Target, an omega-amidase from Endopterygota (possibly a single domain of it): MSQLAGGIMRLVLLQLKGVKDKTSNVLNAVSKINQVAQKYKPRLVALPECFNCPYGTKYFRQYSEPIPDGFTSQELSAAAKNHGIYIVGGTIPELDENGSIYNTCTIWAPNGNLITKYRKMHLFDIDVKGGIRFRESETLAAGSDFTTLNS

Starting design, a 75-residue minibinder: DLDELLRLEVEVDLEGVEIVLDFPPDDDSIDDVLQFIDLLASIQRLLRMADNGEITLEQLEEEIVRLLKDRRKKR

Folding the sequences together gives this model.
Amino acid sequence: MSQLAGGIMRLVLLQLKGVKDKTSNVLNAVSKINQVAQKYKPRLVALPECFNCPYGTKYFRQYSEPIPDGFTSQELSAAAKNHGIYIVGGTIPELDENGSIYNTCTIWAPNGNLITKYRKMHLFDIDVKGGIRFRESETLAAGSDFTTLNS
Amino acid sequence: DLDELLRLEVEVDLEGVEIVLDFPPDDDSIDDVLQFIDLLASIQRLLRMADNGEITLEQLEEEIVRLLKDRRKKR
Repeated sequence: MSQLAGGIMRLVLLQLKGVKDKTSNVLNAVSKINQVAQKYKPRLVALPECFNCPYGTKYFRQYSEPIPDGFTSQELSAAAKNHGIYIVGGTIPELDENGSIYNTCTIWAPNGNLITKYRKMHLFDIDVKGGIRFRESETLAAGSDFTTLNS
Repeated sequence: DLDELLRLEVEVDLEGVEIVLDFPPDDDSIDDVLQFIDLLASIQRLLRMADNGEITLEQLEEEIVRLLKDRRKKR
């Protein structure tokens, strides 16, 4: 609450253009976060959906990463920590230990910690019916427990 | 109501579109942060439409204000 309860809550929302290179997309997003963090001094910066990946089922597996251990997650964590801001990480394709892929949003705290992740329901998450399914109340009650429920 | 959004700035440059939103300091619930994610997603879809030329910047600002009013009515 301390970061959101202080002064004016300033948000910056970004539209980014992606290319067919995950590393370039992520470093460009971080560069943009750095620019707007210095220019506007916001409490929170939000990235768009699928910012690290071309949109399409043929790309999602190729570009997928574990969260929070993957490259994109570590870069967003570092950016949040470096600027002392919240980052809403748009979405990226997430790979779980079973090989399932989700369209997953992350929220990063000013200390770089992952506050929560949220797996959006979409077709490639549901190769089997139970691949990802959040009860909205259980996911949105992350204030008491950070747990992503997938079925 | 308009008092929940203190200021809206839209900046367009060669690298994209940036929206700066200022809100009052009394929005302090973690549940509000989670509901905020859905609002952010809606605004970012509007940003994509503006960037693609599907709506104007004036239309973008009007739609953001409408989303904020609708959020207030439902919350």

The site centres on a target strand running from Met9 to Gln15. The binder's second strand pairs with it through backbone hydrogen bonds, with side chains reaching a target helix that carries Lys32, Val36 and Tyr40. The binder's first helix covers a hydrophobic patch that includes target Leu13, Val88 and Ile107. None of these binders has been made or tested, so all structures and binding effects are predictions. Each mutant is compared with the baseline, the best design up to that point.

Relative to the baseline, Ser29Tyr is predicted to weaken the association greatly. Ser29 sits in a binder loop with no steady target contact, and the mutant cannot be placed on the target with confidence. No lost contact explains this, though the loop may have trouble accommodating a large aromatic ring.

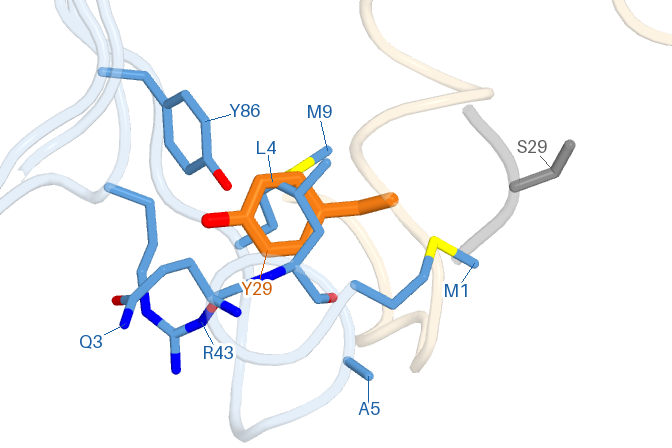
Ser29Tyr laid onto the baseline pose near target Met9, Arg43 and Tyr86, with the old side chain gray, the new one orange and target residues blue. Each close-up shows one of several predicted models, with close polar atoms joined by dashes; the description keeps to bonds found in a majority of the models.

Mutant Pro25Val behaves in the model much like the baseline, which stays unchanged. In the binder loop after the second strand, Pro25 rests against target Gly7. Valine keeps that contact, reaches Met9 and, having the backbone NH that proline lacks, can hydrogen-bond to the backbone of Gly7. These gains may be offset by the loss of proline's rigidity.

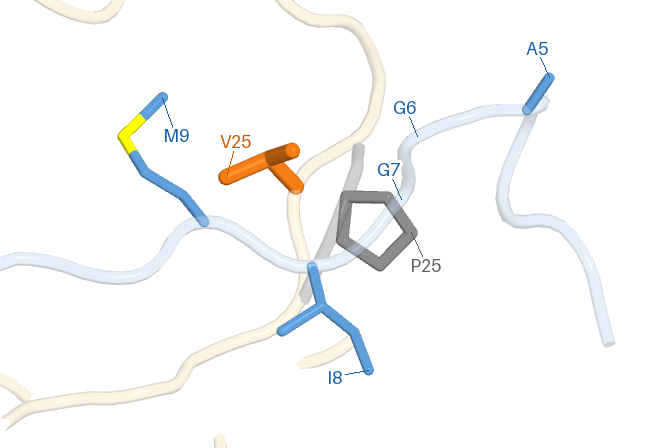
Pro25Val beside target Gly7, Ile8 and Met9.

If Asp13Lys is made, binding is expected to be poorer. Asp13, on the binder's first strand, forms a salt bridge with target Lys32. In the mutant the pose shifts, leaving Lys13 near target Arg10, while binder Arg7 moves away from that arginine. A positive charge seems ill suited to this basic part of the target.

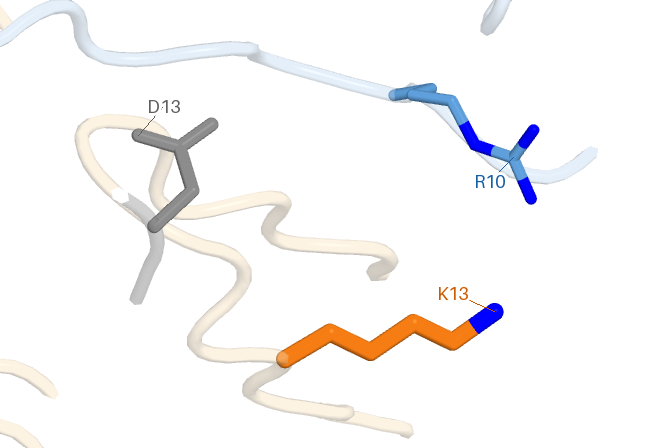
Asp13Lys and target Arg10, with the old binder laid onto the new pose.

Leu21Phe sharply weakens the predicted association. Leu21 lies in the binder's pairing strand, where its backbone bonds to target Leu11 and its side chain meets Leu13. With phenylalanine, no reliable pose emerges. The ring is hydrophobic too, so the likely problem is fitting its shape between the two proteins.

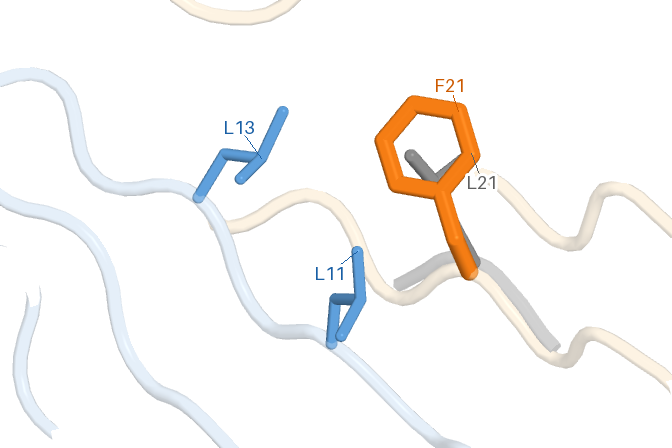
Leu21Phe laid onto the baseline pose, with target Leu11 and Leu13.

Mutant Glu9Asp is modelled as a severely compromised binder. Glu9, on the binder's first strand, only grazes target Tyr40, yet shortening it by one methylene leaves the binding pose uncertain. The contacts do not explain this. Aspartate is less favorable in strands than glutamate, so the cost may lie in the binder's own fold.

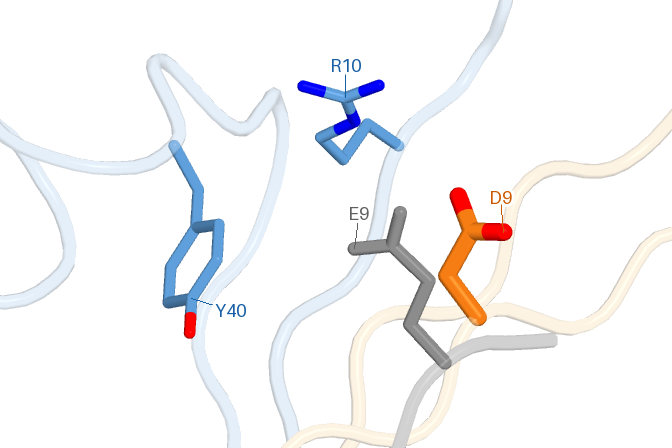
Glu9Asp laid onto the baseline pose, near target Arg10 and Tyr40.

With Phe23Tyr, binding is predicted to be poorer. Phe23 ends the binder's pairing strand and lies against target Met9 and Leu11. Tyrosine retains the backbone bond to Met9 but loses the side-chain packing, perhaps because its hydroxyl suits these nonpolar neighbors badly. The pose shifts: binder Pro25 leaves Gly7 and joins Val33 against target Met9, and binder Arg45 meets target Phe134, without making up the loss.

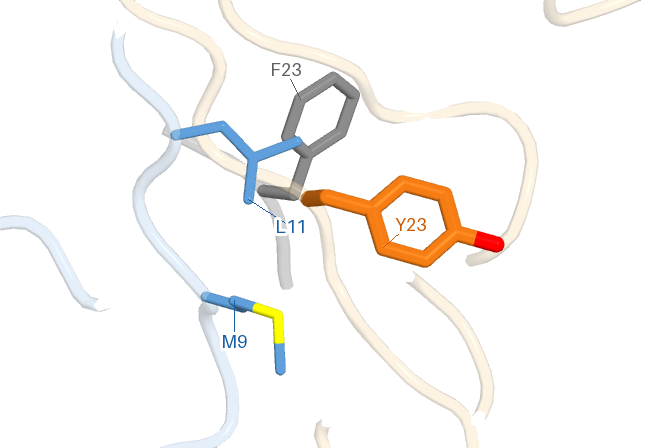
Phe23Tyr with target Met9 and Leu11.

Compared with the baseline, Leu21Val is predicted to weaken the association greatly. Where the binder's leucine bonds to target Leu11 and packs against Leu13, valine yields no dependable pose. It is shorter and branches next to the backbone, so it may fail to reach Leu13. With both a larger and a smaller residue faring badly, the fit here looks specific.

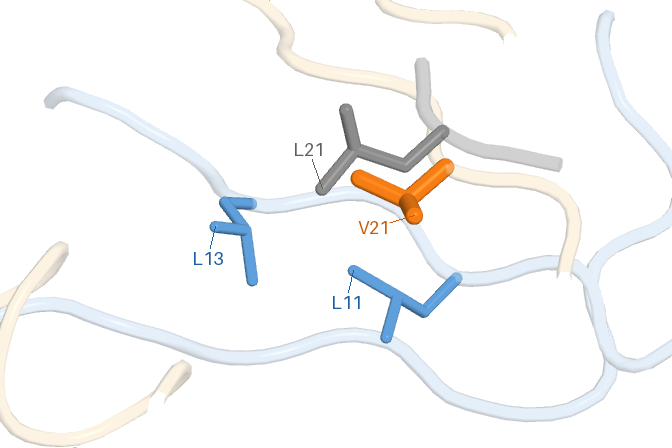
Leu21Val laid onto the baseline pose, with target Leu11 and Leu13.

Mutant Leu21Ile behaves as a compromised binder in the prediction, though less so than the phenylalanine and valine mutants. The backbone bond to target Leu11 survives, but the packing against Leu13 is lost, and new contacts between binder Asp28 and target Arg43 do not compensate. Since isoleucine and leucine are the same size, the position of the branch appears to matter.

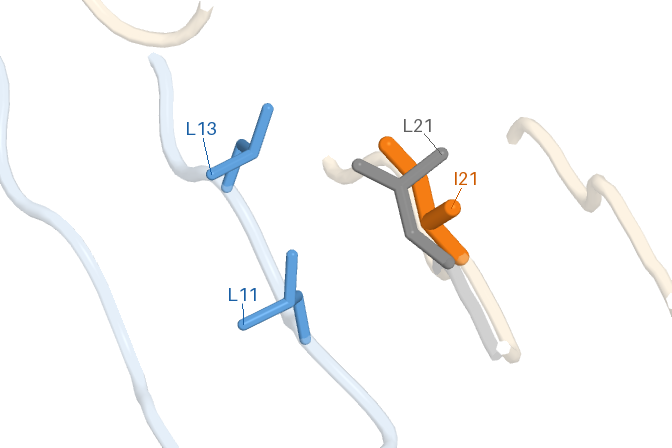
Leu21Ile with target Leu11 and Leu13.

If Asp22Gln is made, predicted binding is far poorer. Asp22, in the binder's pairing strand, lies against target Ile8 and forms a salt bridge with Arg10. The neutral glutamine cannot form that bridge, and the model finds no convincing pose. The charge pair probably helps hold the strands in register, although the mutation changes length as well as charge.

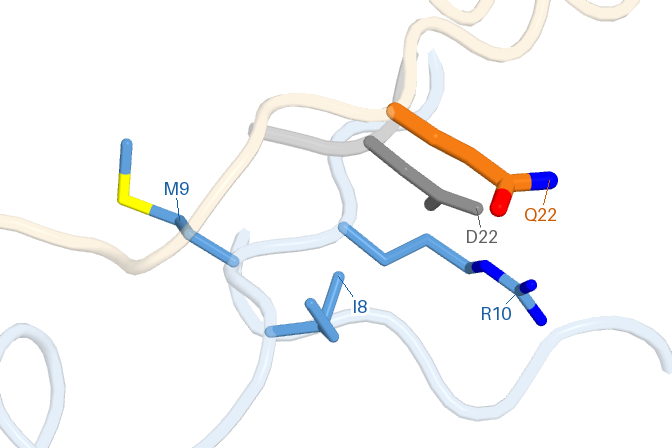
Asp22Gln laid onto the baseline pose, with target Ile8, Met9 and Arg10.

Relative to the baseline, Glu18Ile strengthens the predicted association. Glu18, in the binder's pairing strand, lies against target Lys32 and Val36, with a salt bridge to Lys32 and a hydrogen bond to Tyr40. Isoleucine gives up the polar interactions, keeps the packing and also reaches Leu14. Nearby, binder Glu15 gains a backbone bond to target Lys17. The groove between the target's strand and helix appears to reward a hydrophobic, strand-favoring residue more than a charged one. This mutant becomes the baseline.

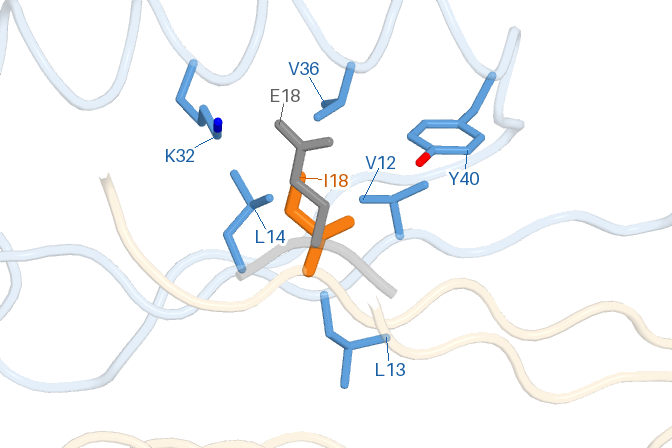
Glu18Ile among target Leu14, Lys32, Val36 and Tyr40.

Mutant Ile19Leu is modelled as an improved binder. Ile19, also in the pairing strand, holds target Leu13 through the backbone. Leucine keeps that bond and adds side-chain packing on Leu13, plausibly because its branch lies farther out. Binder Val17 and Arg48 now meet target Gln15, and binder Ile30 meets Tyr86. The gain comes despite binder Asp13 and Ile18 losing their contacts with target Lys32, and binder Asp28 its salt bridge to Arg43. The baseline now carries Glu18Ile and Ile19Leu.

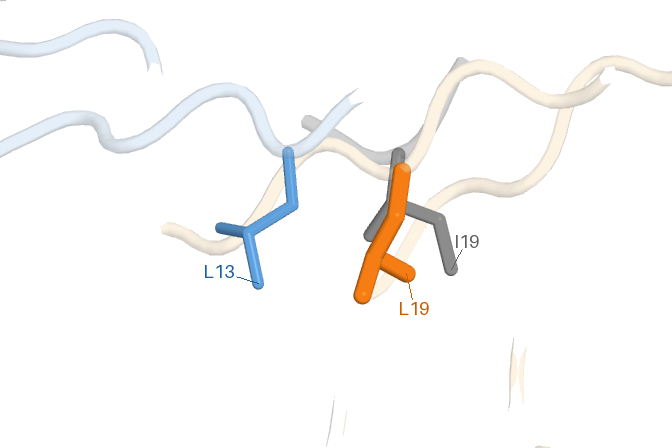
Ile19Leu against target Leu13.

If Phe23Val is made, binding is expected to be poorer. Valine preserves the backbone bond and packing with target Met9 but no longer reaches Leu11. Binder Asp13 regains its salt bridge to target Lys32, while binder Arg48 leaves Gln15. Together with the tyrosine mutant, this suggests a preference for a large, wholly nonpolar side chain.

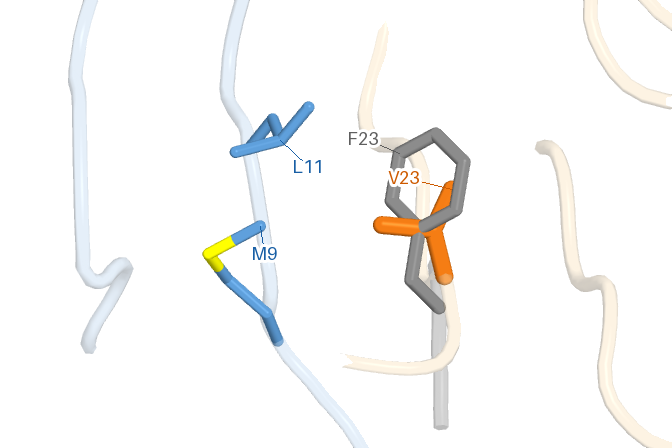
Phe23Val with target Met9 and Leu11.

Ile30Glu leaves the predicted association about the same, and is not kept. Ile30, at the start of the binder's first helix, lies against target Arg43, Leu44 and Tyr86, whereas glutamate makes no lasting contact. Farther along the helix, Leu34, Phe36 and Leu47 pick up target Tyr118, Leu44 and Gln15, respectively, which may balance the loss.

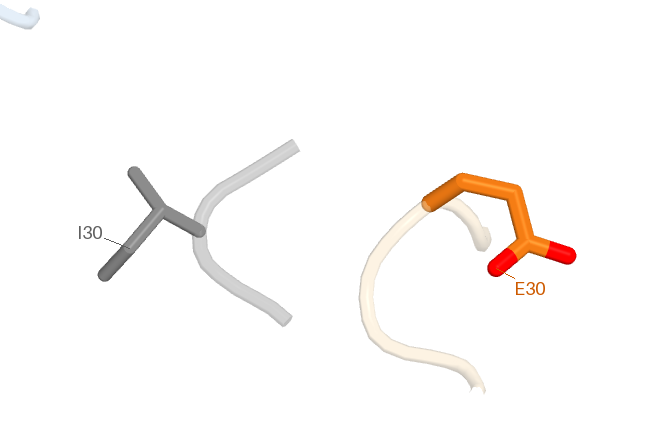
Ile30Glu, with the old binder laid onto the new pose and no target residue close enough to be drawn.

Mutant Glu11Trp is computed to be roughly equivalent to the baseline, so glutamate stays. Glu11, on the binder's first strand, forms a salt bridge with target Lys39 and a hydrogen bond with Tyr40. Tryptophan loses the bridge but still hydrogen-bonds to Tyr40. The position appears to tolerate bulk and to depend little on charge.

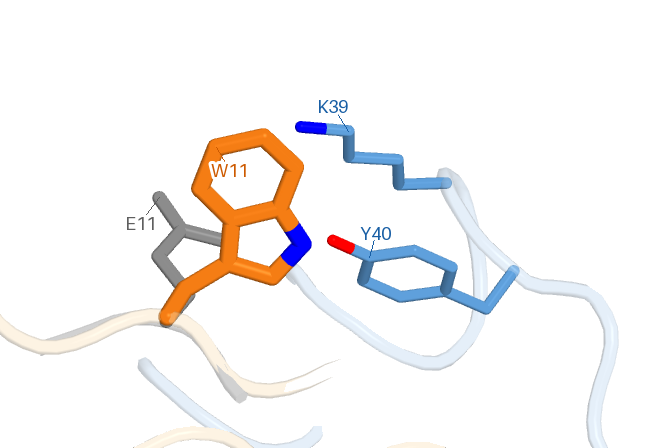
Glu11Trp near target Lys39 and Tyr40.

With Gln44Ser, binding is likely to be comparable, by prediction, and the baseline stands. From the binder's first helix, Gln44 touches target Leu13 and hydrogen-bonds to the backbone of target Ala46 and Leu47. The shorter serine only brushes target Leu13, Gln15 and Leu47. The lost bonds may contribute little overall, since burying a polar amide also has a cost.

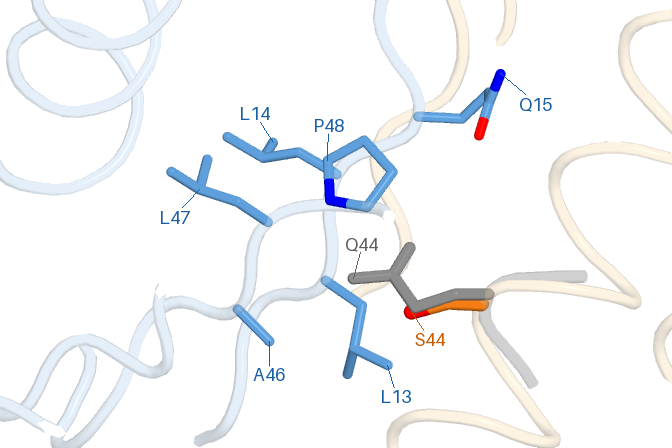
Gln44Ser near target Leu13, Gln15, Ala46 and Leu47.

Relative to the baseline, Glu11Pro greatly weakens the predicted association. Proline rests against target Tyr40 but loses both the hydrogen bond to it and the salt bridge to Lys39, which now pairs with binder Asp13. Binder Glu15 also loses its backbone bond to target Lys17, and Val17 its packing on Gln15. Tryptophan does without the salt bridge, so the likelier causes are distortion of the binder's strand by proline and the missing bond to Tyr40.

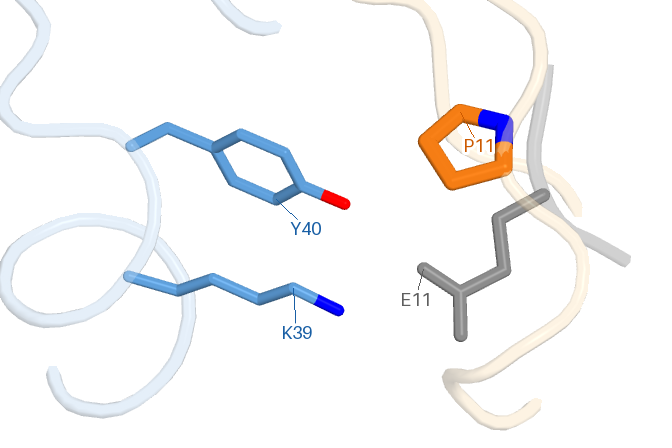
Glu11Pro near target Lys39 and Tyr40.

Mutant Asp26Pro behaves as an improved binder in the model and becomes the baseline. This binder loop position has little direct contact: aspartate skims target Arg43, and proline skims Met9. The changes lie around it, as binder Leu21, Pro24 and Pro25 settle against target Leu11, Ile8 and Met9, respectively. Meanwhile Phe23 loses its packing on Met9 and Leu11, and Ile30 leaves target Tyr86. A third consecutive proline may stiffen the loop in a shape that fits the start of the target strand.

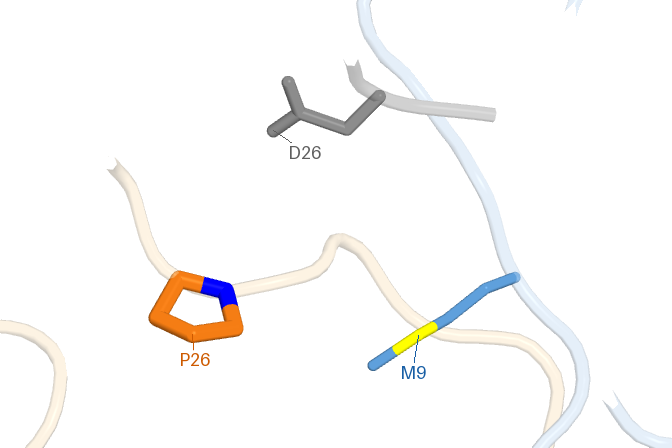
Asp26Pro and target Met9, with the old binder laid onto the new pose.

The best design overall combines Glu18Ile, Ile19Leu and Asp26Pro. It is predicted to bind far better than the starting design, with a confidently modelled interface.

Final design: DLDELLRLEVEVDLEGVILVLDFPPPDDSIDDVLQFIDLLASIQRLLRMADNGEITLEQLEEEIVRLLKDRRKKR

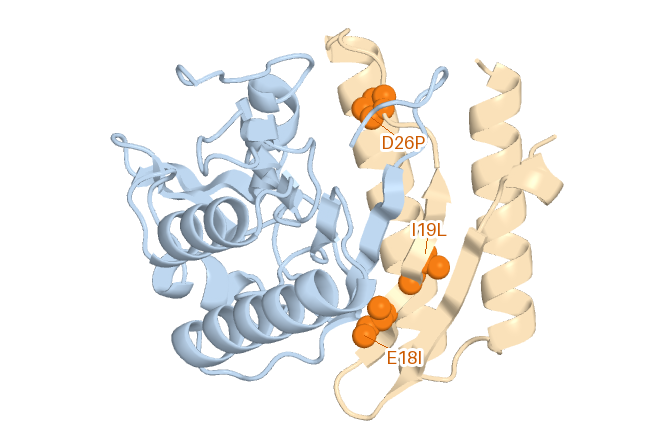
The final complex, with the target pale blue, the binder pale orange and the side chains that differ from the start as orange spheres.

The predictions favor a binder that pairs backbone to backbone with target Met9, Leu11, Leu13, Gln15 and Lys17, using residues 15 to 23. Along that stretch, they favor isoleucine at 18 against target Leu14 and Val36, leucines at 19 and 21 against Leu13 and Leu11, and aspartate at 22 opposite Arg10. Phenylalanine is preferred at 23, although its side-chain packing on the target is absent from the final model. Proline suits loop position 26. Binder Phe36, Ile37, Leu40, Ile43 and Leu47 supply the helix's hydrophobic face, but none is tested by mutation.

The models tolerate valine at 25, glutamate at 30, tryptophan at 11 and serine at 44, with no clear gain. They disfavor a change of shape at 21, tyrosine or valine at 23, glutamine in place of the acid at 22, and lysine at 13 near the target's basic residues. They also disfavor proline at 11 and aspartate at 9 in the first strand, and tyrosine at 29, so even positions with little target contact need care.